# Reshaping a nanobody against an anti-sigma factor antagonist

The starting design is a nanobody that lies across a largely helical face of an anti-sigma factor antagonist from an Aeromonadales bacterium. All structures and outcomes here are computational predictions, untested in the lab.

Target sequence: MGISVNISGDKKTATIKVNGRFDFSLHNEFRKSYKDVDMTSGQYLVDLSGTDYLDSSALGMLLLLKEQADSQSCSVKLTGFTDEIKEILVIASFDKIFTLG

Starting nanobody: QVQLVESGGGVVQTGDSLMLSCTVSGHISSDFALGWFRQTPRKQREFVAAIIVQIDTIIYGNSVKGRFTVSRDNAKNMVYLRMNSLKPEDTAVYFCAVLIFRRDSSGGTHARRYWGQGTQVTVSS

Folding the sequences together gives this model.
């Protein structure tokens, strides 16, 4: 499976781990990982350590998560990415939209 | 070779509307994203909006949400930014951009971003 999710015991952190290719094939699974998360003033942590590939669909999926997080007063942090993926994120100006860790 | 040309900038008053256009030409792969950014002399380039075609989604930056809209005319290879309720803080050079994804020969992923030359929008109080 491409997506795993873990909600911390205090319900302040939702960790979404992406495994394999981060592309359109994960669209439904990625949305399911956060759509029902009931969190206020917390953090979404997107762990990209299991992927070495992303495309325009992946960027869109991350932006949709950001939209929900904003409505919940939550932050979104992207972490674990390779240098190649970091360069794509920076080229897309995601360092201005997300926290990159 | 990909080229982007913005047009439609100008000087307007607070509260006015303005529509920017971007013509996208050249060979673009099927995996791309289109967007608008803006730049003032004293700040880094700020995200305004993006279209992610594969998931049929348009995303706006918080500072423009509710006031700006993006649309696309695929037949004309045109991208538009309609700006309503303009404020002096919207004064900037507006750039359209395309981000094109491809795989290299080793199977790695990379992206290349192309910018237009920009069009100036000035909003007077």
């Amino acid at each position: 499976m491409g997506i795993s999710v873990n909600i911390s015991g205090d319900k302040k952190t939702a960790t979404i781990k992406v495994n394999g290719r981060f592309d359109f094939s994960l669209h439904n699974e990625f949305r399911k990982s956060y759509k029902d998360v009931d969190m206020t003033s917390g953090q979404y942590l997107v762990d990209l350590s299991g992927t070495d590939y992303l495309d325009s669909s992946a960027l869109g999926m991350l932006l949709l998560l950001k939209e929900q997080a904003d409505s919940q007063s939550c932050s979104v942090k992207l972490t674990g990415f390779t240098d190649e993926i970091k360069e794509i994120l920076v080229i897309a100006s995601f360092d201005k939209i997300f926290t990159l860790g | 070779q990909v080229q982007l040309v913005e047009s439609g900038g100008g000087v307007v008053q607070t509260g006015d509307s303005l529509m920017l256009s971007c013509t996208v030409s050249g060979h673009i792969s099927s995996d791309f994203a289109l967007g608008w950014f803006r730049q003032t002399p004293r700040k880094q380039r700020e995200f305004v909006a993006a279209i992610i075609v594969q998931i049929d989604t348009i995303i706006y930056g918080n500072s423009v949400k509710g006031r700006f809209t993006v649309s696309r005319d695929n037949a004309k290879n045109m991208v538009y930014l309609r700006m309503n309720s303009l404020k002096p803080e919207d004064t900037a050079v507006y750039f359209c951009a395309v981000l094109i994804f491809r795989r290299d020969s080793s199977g790695g992923t990379h992206a290349r971003r192309y910018w237009g030359q920009g069009t100036q929008v000035t909003v007077s109080s």

Numbering is sequential along each chain, with no antibody scheme, and every replacement is in the binder.

The binder's CDR2 loop rests Ile52, Ile55, Thr57 and Ile59 on a mostly nonpolar patch that includes target Phe24, Gly60, Leu63 and Leu64. In CDR3, Leu99, Phe101, Ala111 and Arg113 cover target Leu59, Ile88, Ile91 and Ala92, while framework Phe47 meets target Ile97. At a more polar spot, binder Asp31 and Gln54 hydrogen-bond to target Ser56 and Ser57, respectively, beside the target's acidic Asp55.

Mutant 1. p.Asp31Ala + p.Arg113Tyr ranks far lower than the starting design. Asp31 in CDR1 hydrogen-bonds to both the side chain and backbone of target Ser56, and binder Arg113 to the backbone of target Ile91. The mutant cannot be placed reliably on the target. Losing those bonds may be why, but the two effects cannot be separated.

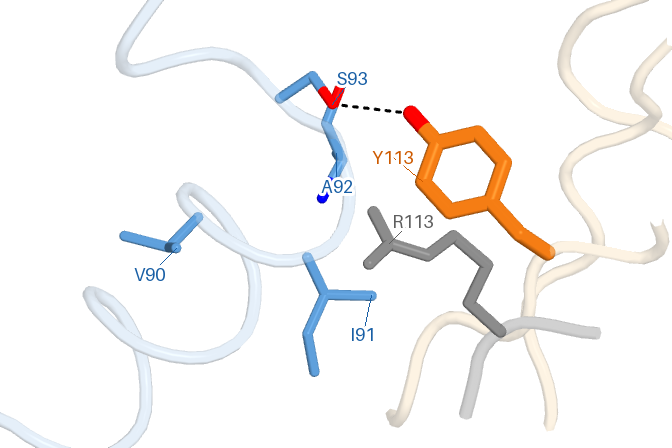
p.Arg113Tyr, with the old side chain in gray, the new one in orange and target Val90, Ile91, Ala92 and Ser93 in blue. These views use one predicted model apiece and draw its polar contacts as dashes; some don't hold up in repeat predictions, and the text doesn't count them.

Mutant 2. p.Phe101Leu + p.Thr109Gln is predicted to bind more tightly and becomes the current lead. In CDR3, Leu101 stays against target Asp55 and Ser56 but gives up phenylalanine's reach to Leu59 and Ile88. Gln109 keeps threonine's contact with target Tyr53, adds Glu84 and Ile88, and hydrogen-bonds to the target's Leu54 backbone and, through its own backbone, to Glu84. The longer polar side chain plausibly suits this target loop, though neither replacement is tested alone.

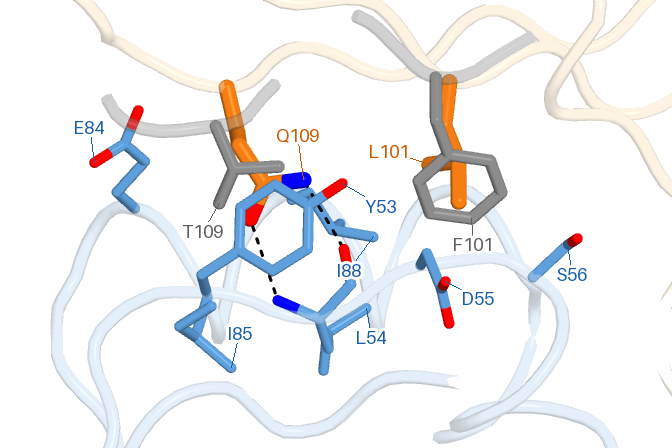
p.Phe101Leu + p.Thr109Gln beside target Tyr53 through Ser56, Glu84 and Ile88.

Mutant 3. With p.Phe32Leu, the nanobody is expected to be a much weaker binder. Phe32 in CDR1 hydrogen-bonds through its backbone to target Ser56. Leucine has the same backbone, yet no dependable complex emerges, so the ring may help hold the loop in shape.

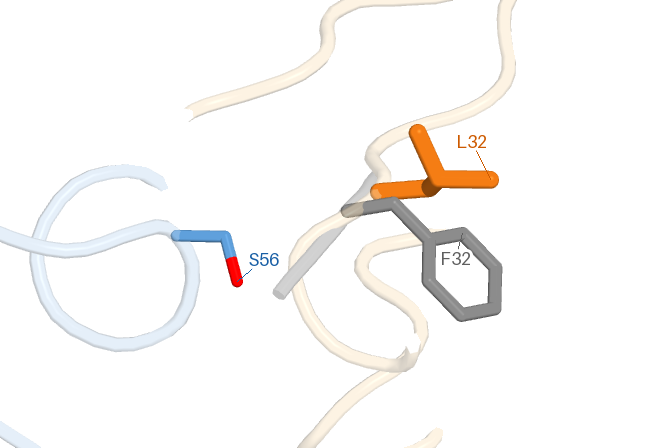
p.Phe32Leu next to target Ser56.

Mutant 4. p.Gln54Lys is predicted to boost binding and is carried forward. This CDR2 residue trades its hydrogen bond to target Ser57 for a salt bridge with Asp55, while lying against Ser57. A positive charge probably suits a spot where target Asp55 and binder Asp31 bring negative charges close together.

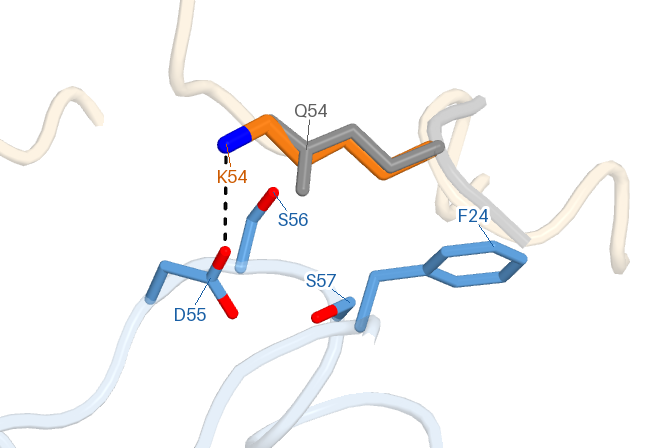
p.Gln54Lys with target Phe24, Asp55, Ser56 and Ser57.

Mutant 5. p.Arg112Tyr + p.Arg113Tyr ranks far worse than the current lead. In CDR3, Arg112 only grazes target Ile91, and Tyr112 finds no lasting partner. Binder Arg113, which now hydrogen-bonds to the backbone of target Ala92, gives way to a ring resting on Ile91. Binder Phe47 also loses target Ile97, and binder Leu99 loses target Ile91, suggesting that one or both tyrosines disturb the wider fit.

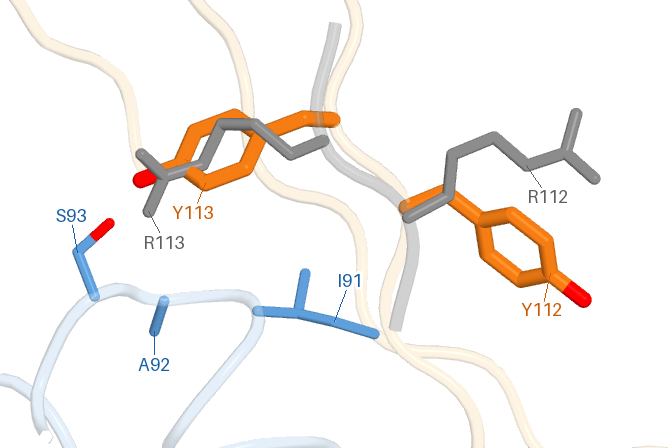
p.Arg112Tyr + p.Arg113Tyr near target Ile91, Ala92 and Ser93.

Mutant 6. p.Lys54Glu is predicted to bind more weakly. Glutamate hydrogen-bonds to target Ser57, as glutamine does, but swaps lysine's salt bridge for a like charge beside target Asp55. Repulsion is the likely cost.

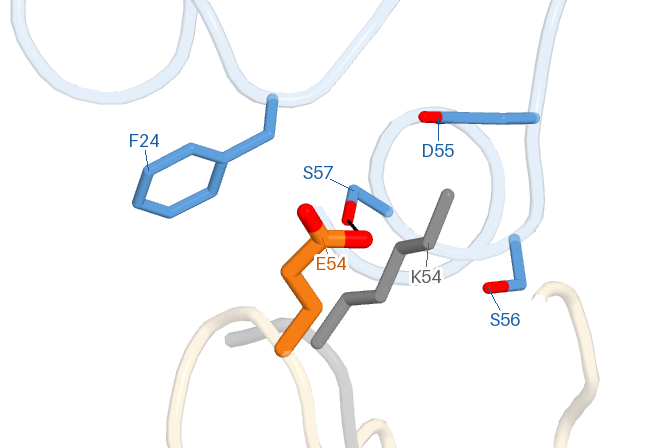
p.Lys54Glu with target Phe24, Asp55, Ser56 and Ser57.

Mutant 7. p.Lys54Arg ranks lower, so lysine stays. Arginine keeps the salt bridge with target Asp55 but no longer lies against Ser57, although binder Asp31 gains contact with target Ser56. Charge alone seems insufficient, and lysine's slimmer tip may fit better than a broad guanidinium group.

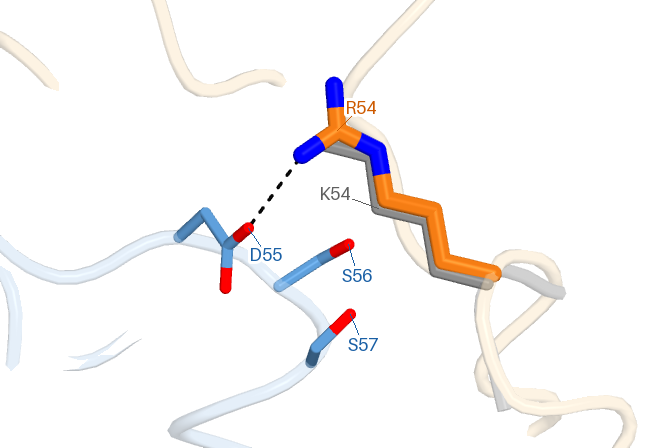
p.Lys54Arg beside target Asp55, Ser56 and Ser57.

Mutant 8. p.Ala111Trp is predicted to diminish binding sharply. The CDR3 alanine sits against target Ile88 and Ile91, and tryptophan extends to Asp55, Ser56 and Leu59 as well. But binder Asp31 loses its close fit to target Asp55, binder Leu101 leaves target Ser56, and binder Gln109 loses its backbone bond to target Glu84. Despite the added contacts, the large ring appears to crowd out its neighbors.

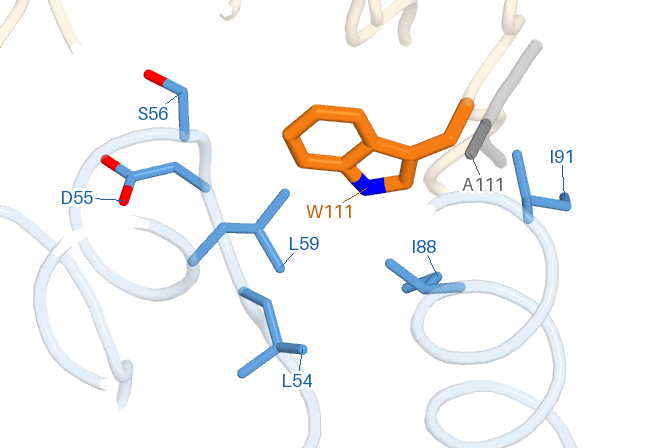
p.Ala111Trp among target Asp55, Ser56, Leu59, Ile88 and Ile91.

Mutant 9. p.Leu99Arg ranks far lower. Leu99 in CDR3 nestles against Ile91 and Ala92 on a target helix, whereas the arginine version has no trustworthy placement. Burying a long, charged side chain against this nonpolar surface is probably costly.

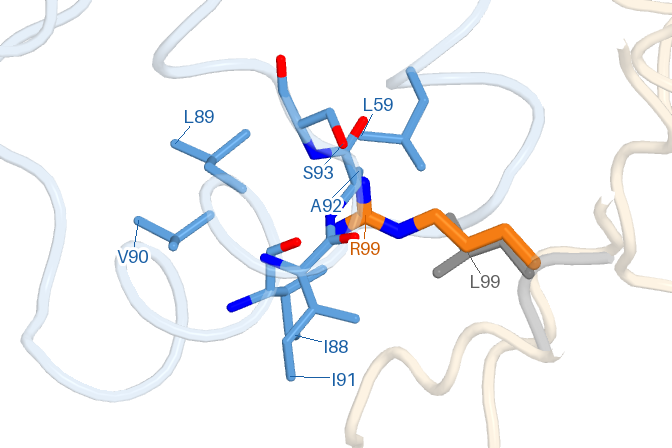
p.Leu99Arg laid onto the earlier design's pose, with target Leu59 and Ile88 through Ser93.

Mutant 10. The p.Ile52Leu nanobody is expected to be a far weaker binder. Ile52 in CDR2 lies over target Gly60, where the lack of a side chain allows a close approach to the helix. Leucine merely moves a branch, yet the binding arrangement becomes uncertain, which suggests that exact shape matters here.

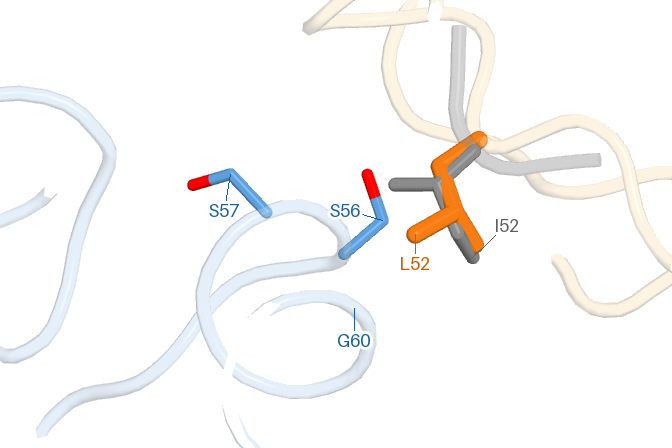
p.Ile52Leu near target Ser56, Ser57 and Gly60.

Mutant 11. p.Asp31Gly + p.Leu101Pro ranks much worse. Both original residues touch target Asp55 and Ser56, and the mutant yields no convincing complex. Glycine removes a hydrogen-bonding side chain from CDR1 and proline constrains the CDR3 backbone, so either could be responsible.

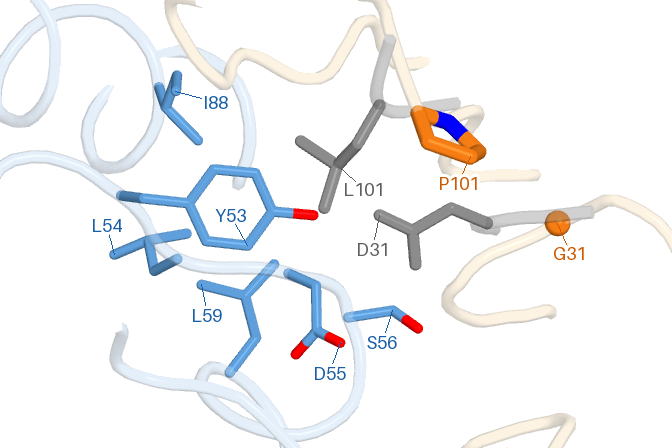
p.Asp31Gly + p.Leu101Pro overlaid on the earlier design's pose, with target Tyr53 through Ser56, Leu59 and Ile88.

Mutant 12. p.Leu101Tyr is predicted to bind far more weakly. Leucine fits against target Asp55 and Ser56, but with tyrosine the nanobody's position is unresolved. Since the starting design accommodates phenylalanine here, the trouble may be the extra hydroxyl, or fitting a ring now that binder Gln109 is present.

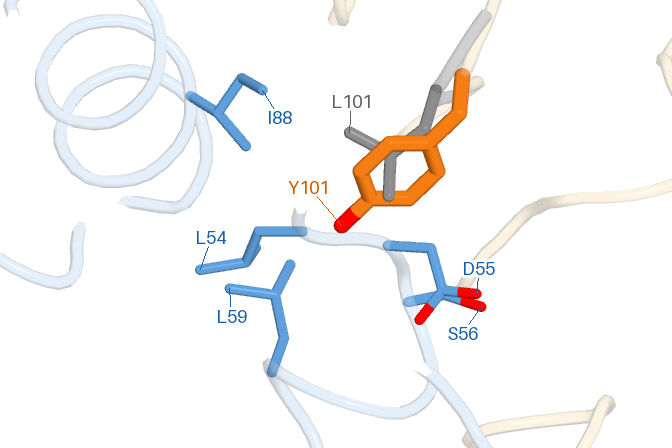
p.Leu101Tyr with target Leu54, Asp55, Ser56, Leu59 and Ile88.

Mutant 13. p.Arg113Met ranks higher and joins the current lead. Methionine stays against target Ala92 without arginine's hydrogen bond to its backbone. Binder Leu99 loses target Ile91, while framework Phe47 and Asn62 gain target Leu63 and Asp70, respectively. A flexible, uncharged side chain may suit this nonpolar edge and let the framework settle closer.

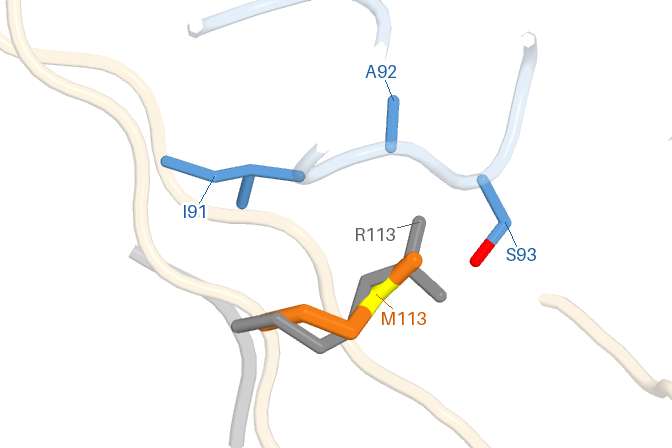
p.Arg113Met beside target Ile91, Ala92 and Ser93.

Mutant 14. p.His110Arg leaves the ranking essentially unchanged and is not kept. Neither side chain holds a lasting contact with the target, which probably explains why this CDR3 position tolerates the replacement.

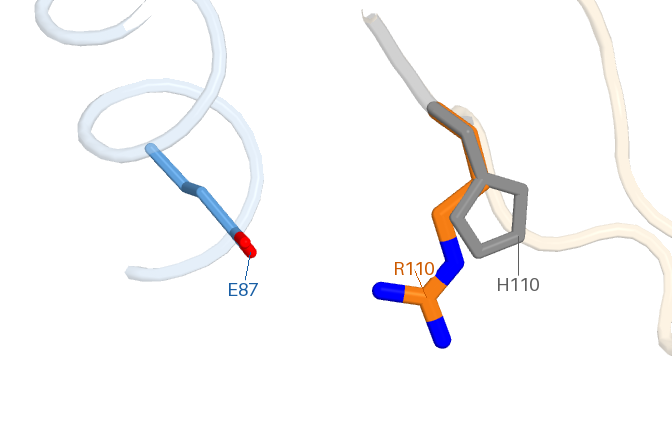
p.His110Arg with target Glu87.

Mutant 15. p.Gly108Arg ranks about level with the current lead, so glycine stays. The CDR3 glycine only brushes target Glu84. Arginine lies against it and forms a salt bridge, but binder Gln109 loses its close fit to that same glutamate. The gain and loss may cancel.

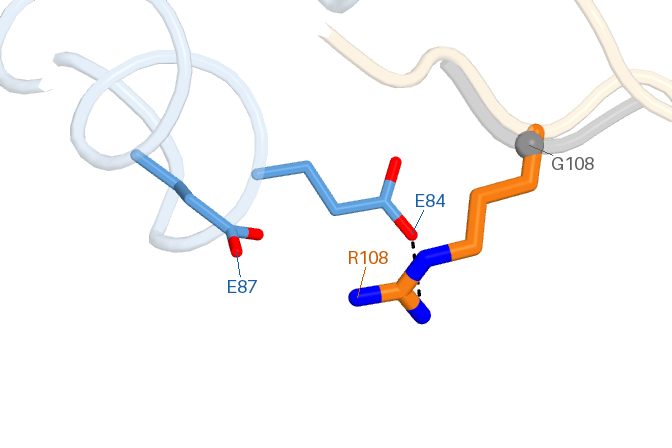
p.Gly108Arg near target Glu84 and Glu87.

Mutant 16. p.Phe32Val + p.Gln109Ile is predicted to diminish binding greatly. Binder position 32 only skims target Ser56 with either residue. Ile109 still touches target Tyr53 and Ile88 and keeps the backbone bond to Glu84, but cannot make glutamine's hydrogen bond to the target's Leu54 backbone. CDR2 also loses contacts with target His27, Gly60 and Leu64. The missing bond, a reshaped CDR1 or both could be to blame.

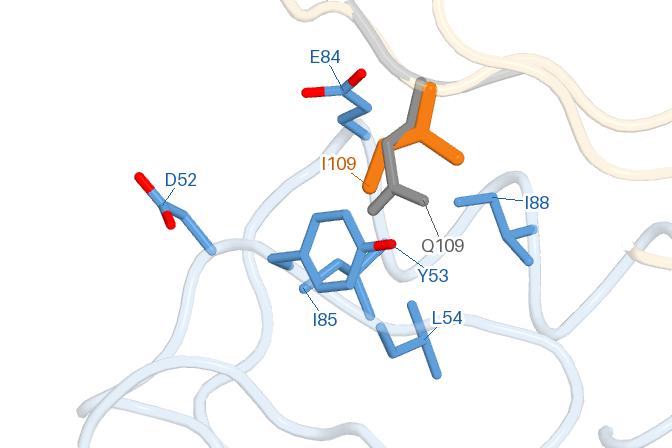
p.Gln109Ile among target Tyr53, Leu54, Glu84 and Ile88.

Mutant 17. With p.Asp31Leu + p.Leu99Arg, the design ranks far lower. Binder Asp31 bonds to target Ser56 and binder Leu99 touches target Ala92, and without them no reliable placement appears. Arginine alone has that effect in mutant 9, so this says little about position 31.

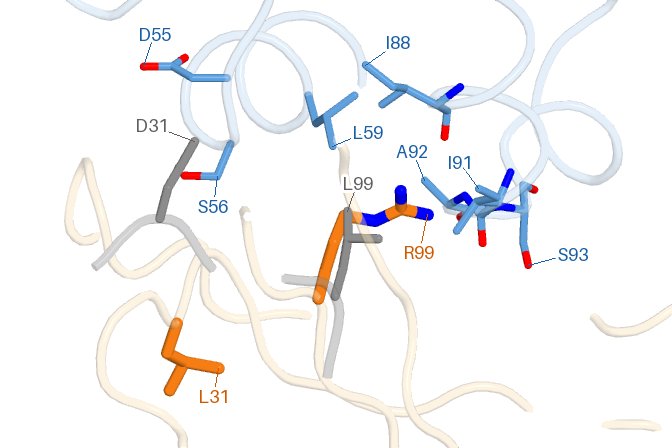
p.Asp31Leu + p.Leu99Arg laid onto the earlier design's pose, with target Asp55, Ser56, Ile91 and Ala92.

Mutant 18. p.Arg103Asn makes little difference to predicted binding and is not retained. The CDR3 asparagine removes a positive charge near target Arg21 but gives up most of the contact with target Tyr53. Reduced repulsion may offset the poorer fit.

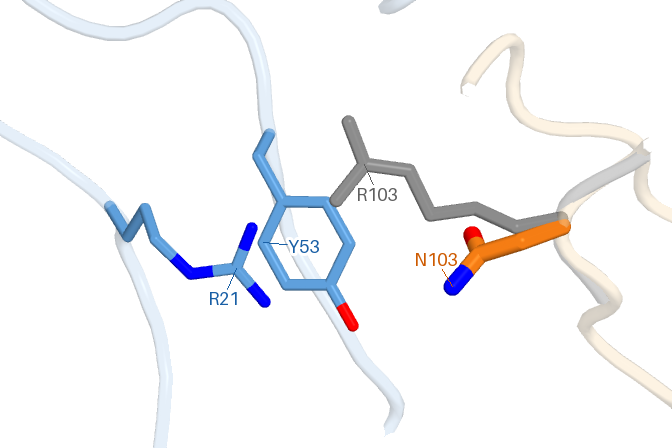
p.Arg103Asn with target Arg21 and Tyr53.

Mutant 19. p.Leu99Tyr is expected to make a much weaker binder. Leucine rests against target Ala92, while tyrosine leaves the complex poorly defined. Together with the arginine result, this suggests a space suited to a compact, nonpolar side chain.

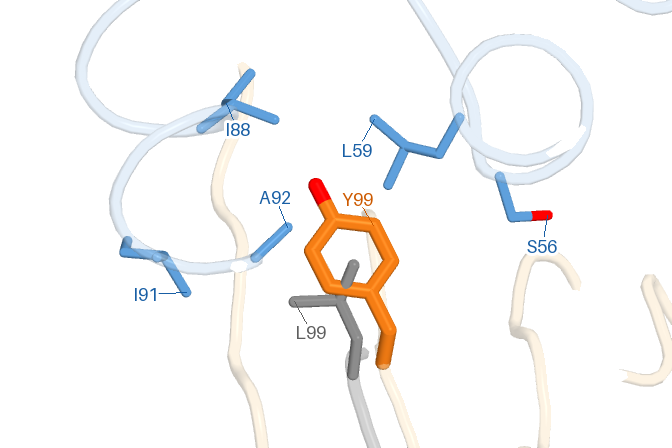
p.Leu99Tyr among target Ser56, Leu59, Ile88, Ile91 and Ala92.

The best design overall is mutant 13, which carries p.Gln54Lys + p.Phe101Leu + p.Thr109Gln + p.Arg113Met. It ranks far higher than the starting design, and its interface is predicted with confidence.

Final nanobody: QVQLVESGGGVVQTGDSLMLSCTVSGHISSDFALGWFRQTPRKQREFVAAIIVKIDTIIYGNSVKGRFTVSRDNAKNMVYLRMNSLKPEDTAVYFCAVLILRRDSSGGQHARMYWGQGTQVTVSS

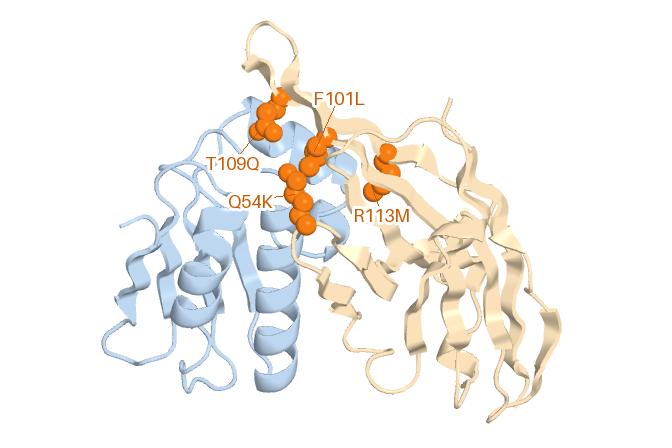
The final complex, with the target in pale blue, the binder in pale orange and the side chains that differ from the start as orange spheres.

So what does this target want? Along its helices, the predictions favor closely fitted, mostly nonpolar side chains. Binder Ile52 covers target Gly60, with binder Ile55, Thr57, Ile59 and Phe47 on the surrounding surface, though those four are never varied. Against target Ile88, Ile91 and Ala92, the preference is for a compact Leu99, a small Ala111 and a flexible Met113.

Around target Asp55 and Ser56, the predictions favor lysine at binder position 54 for its salt bridge, and Leu101 paired with a Gln109 that reaches the target backbone. Binder Phe32 appears worth keeping, as does the hydrogen-bonding Asp31, although Asp31 is only replaced alongside other residues.

Arginine at binder position 108 or 110 brings no predicted gain. The predictions argue against glutamate or arginine at 54, leucine at 32 or 52, arginine or tyrosine at 99, tyrosine at 101 and tryptophan at 111. On this surface, they favor fit over added bulk.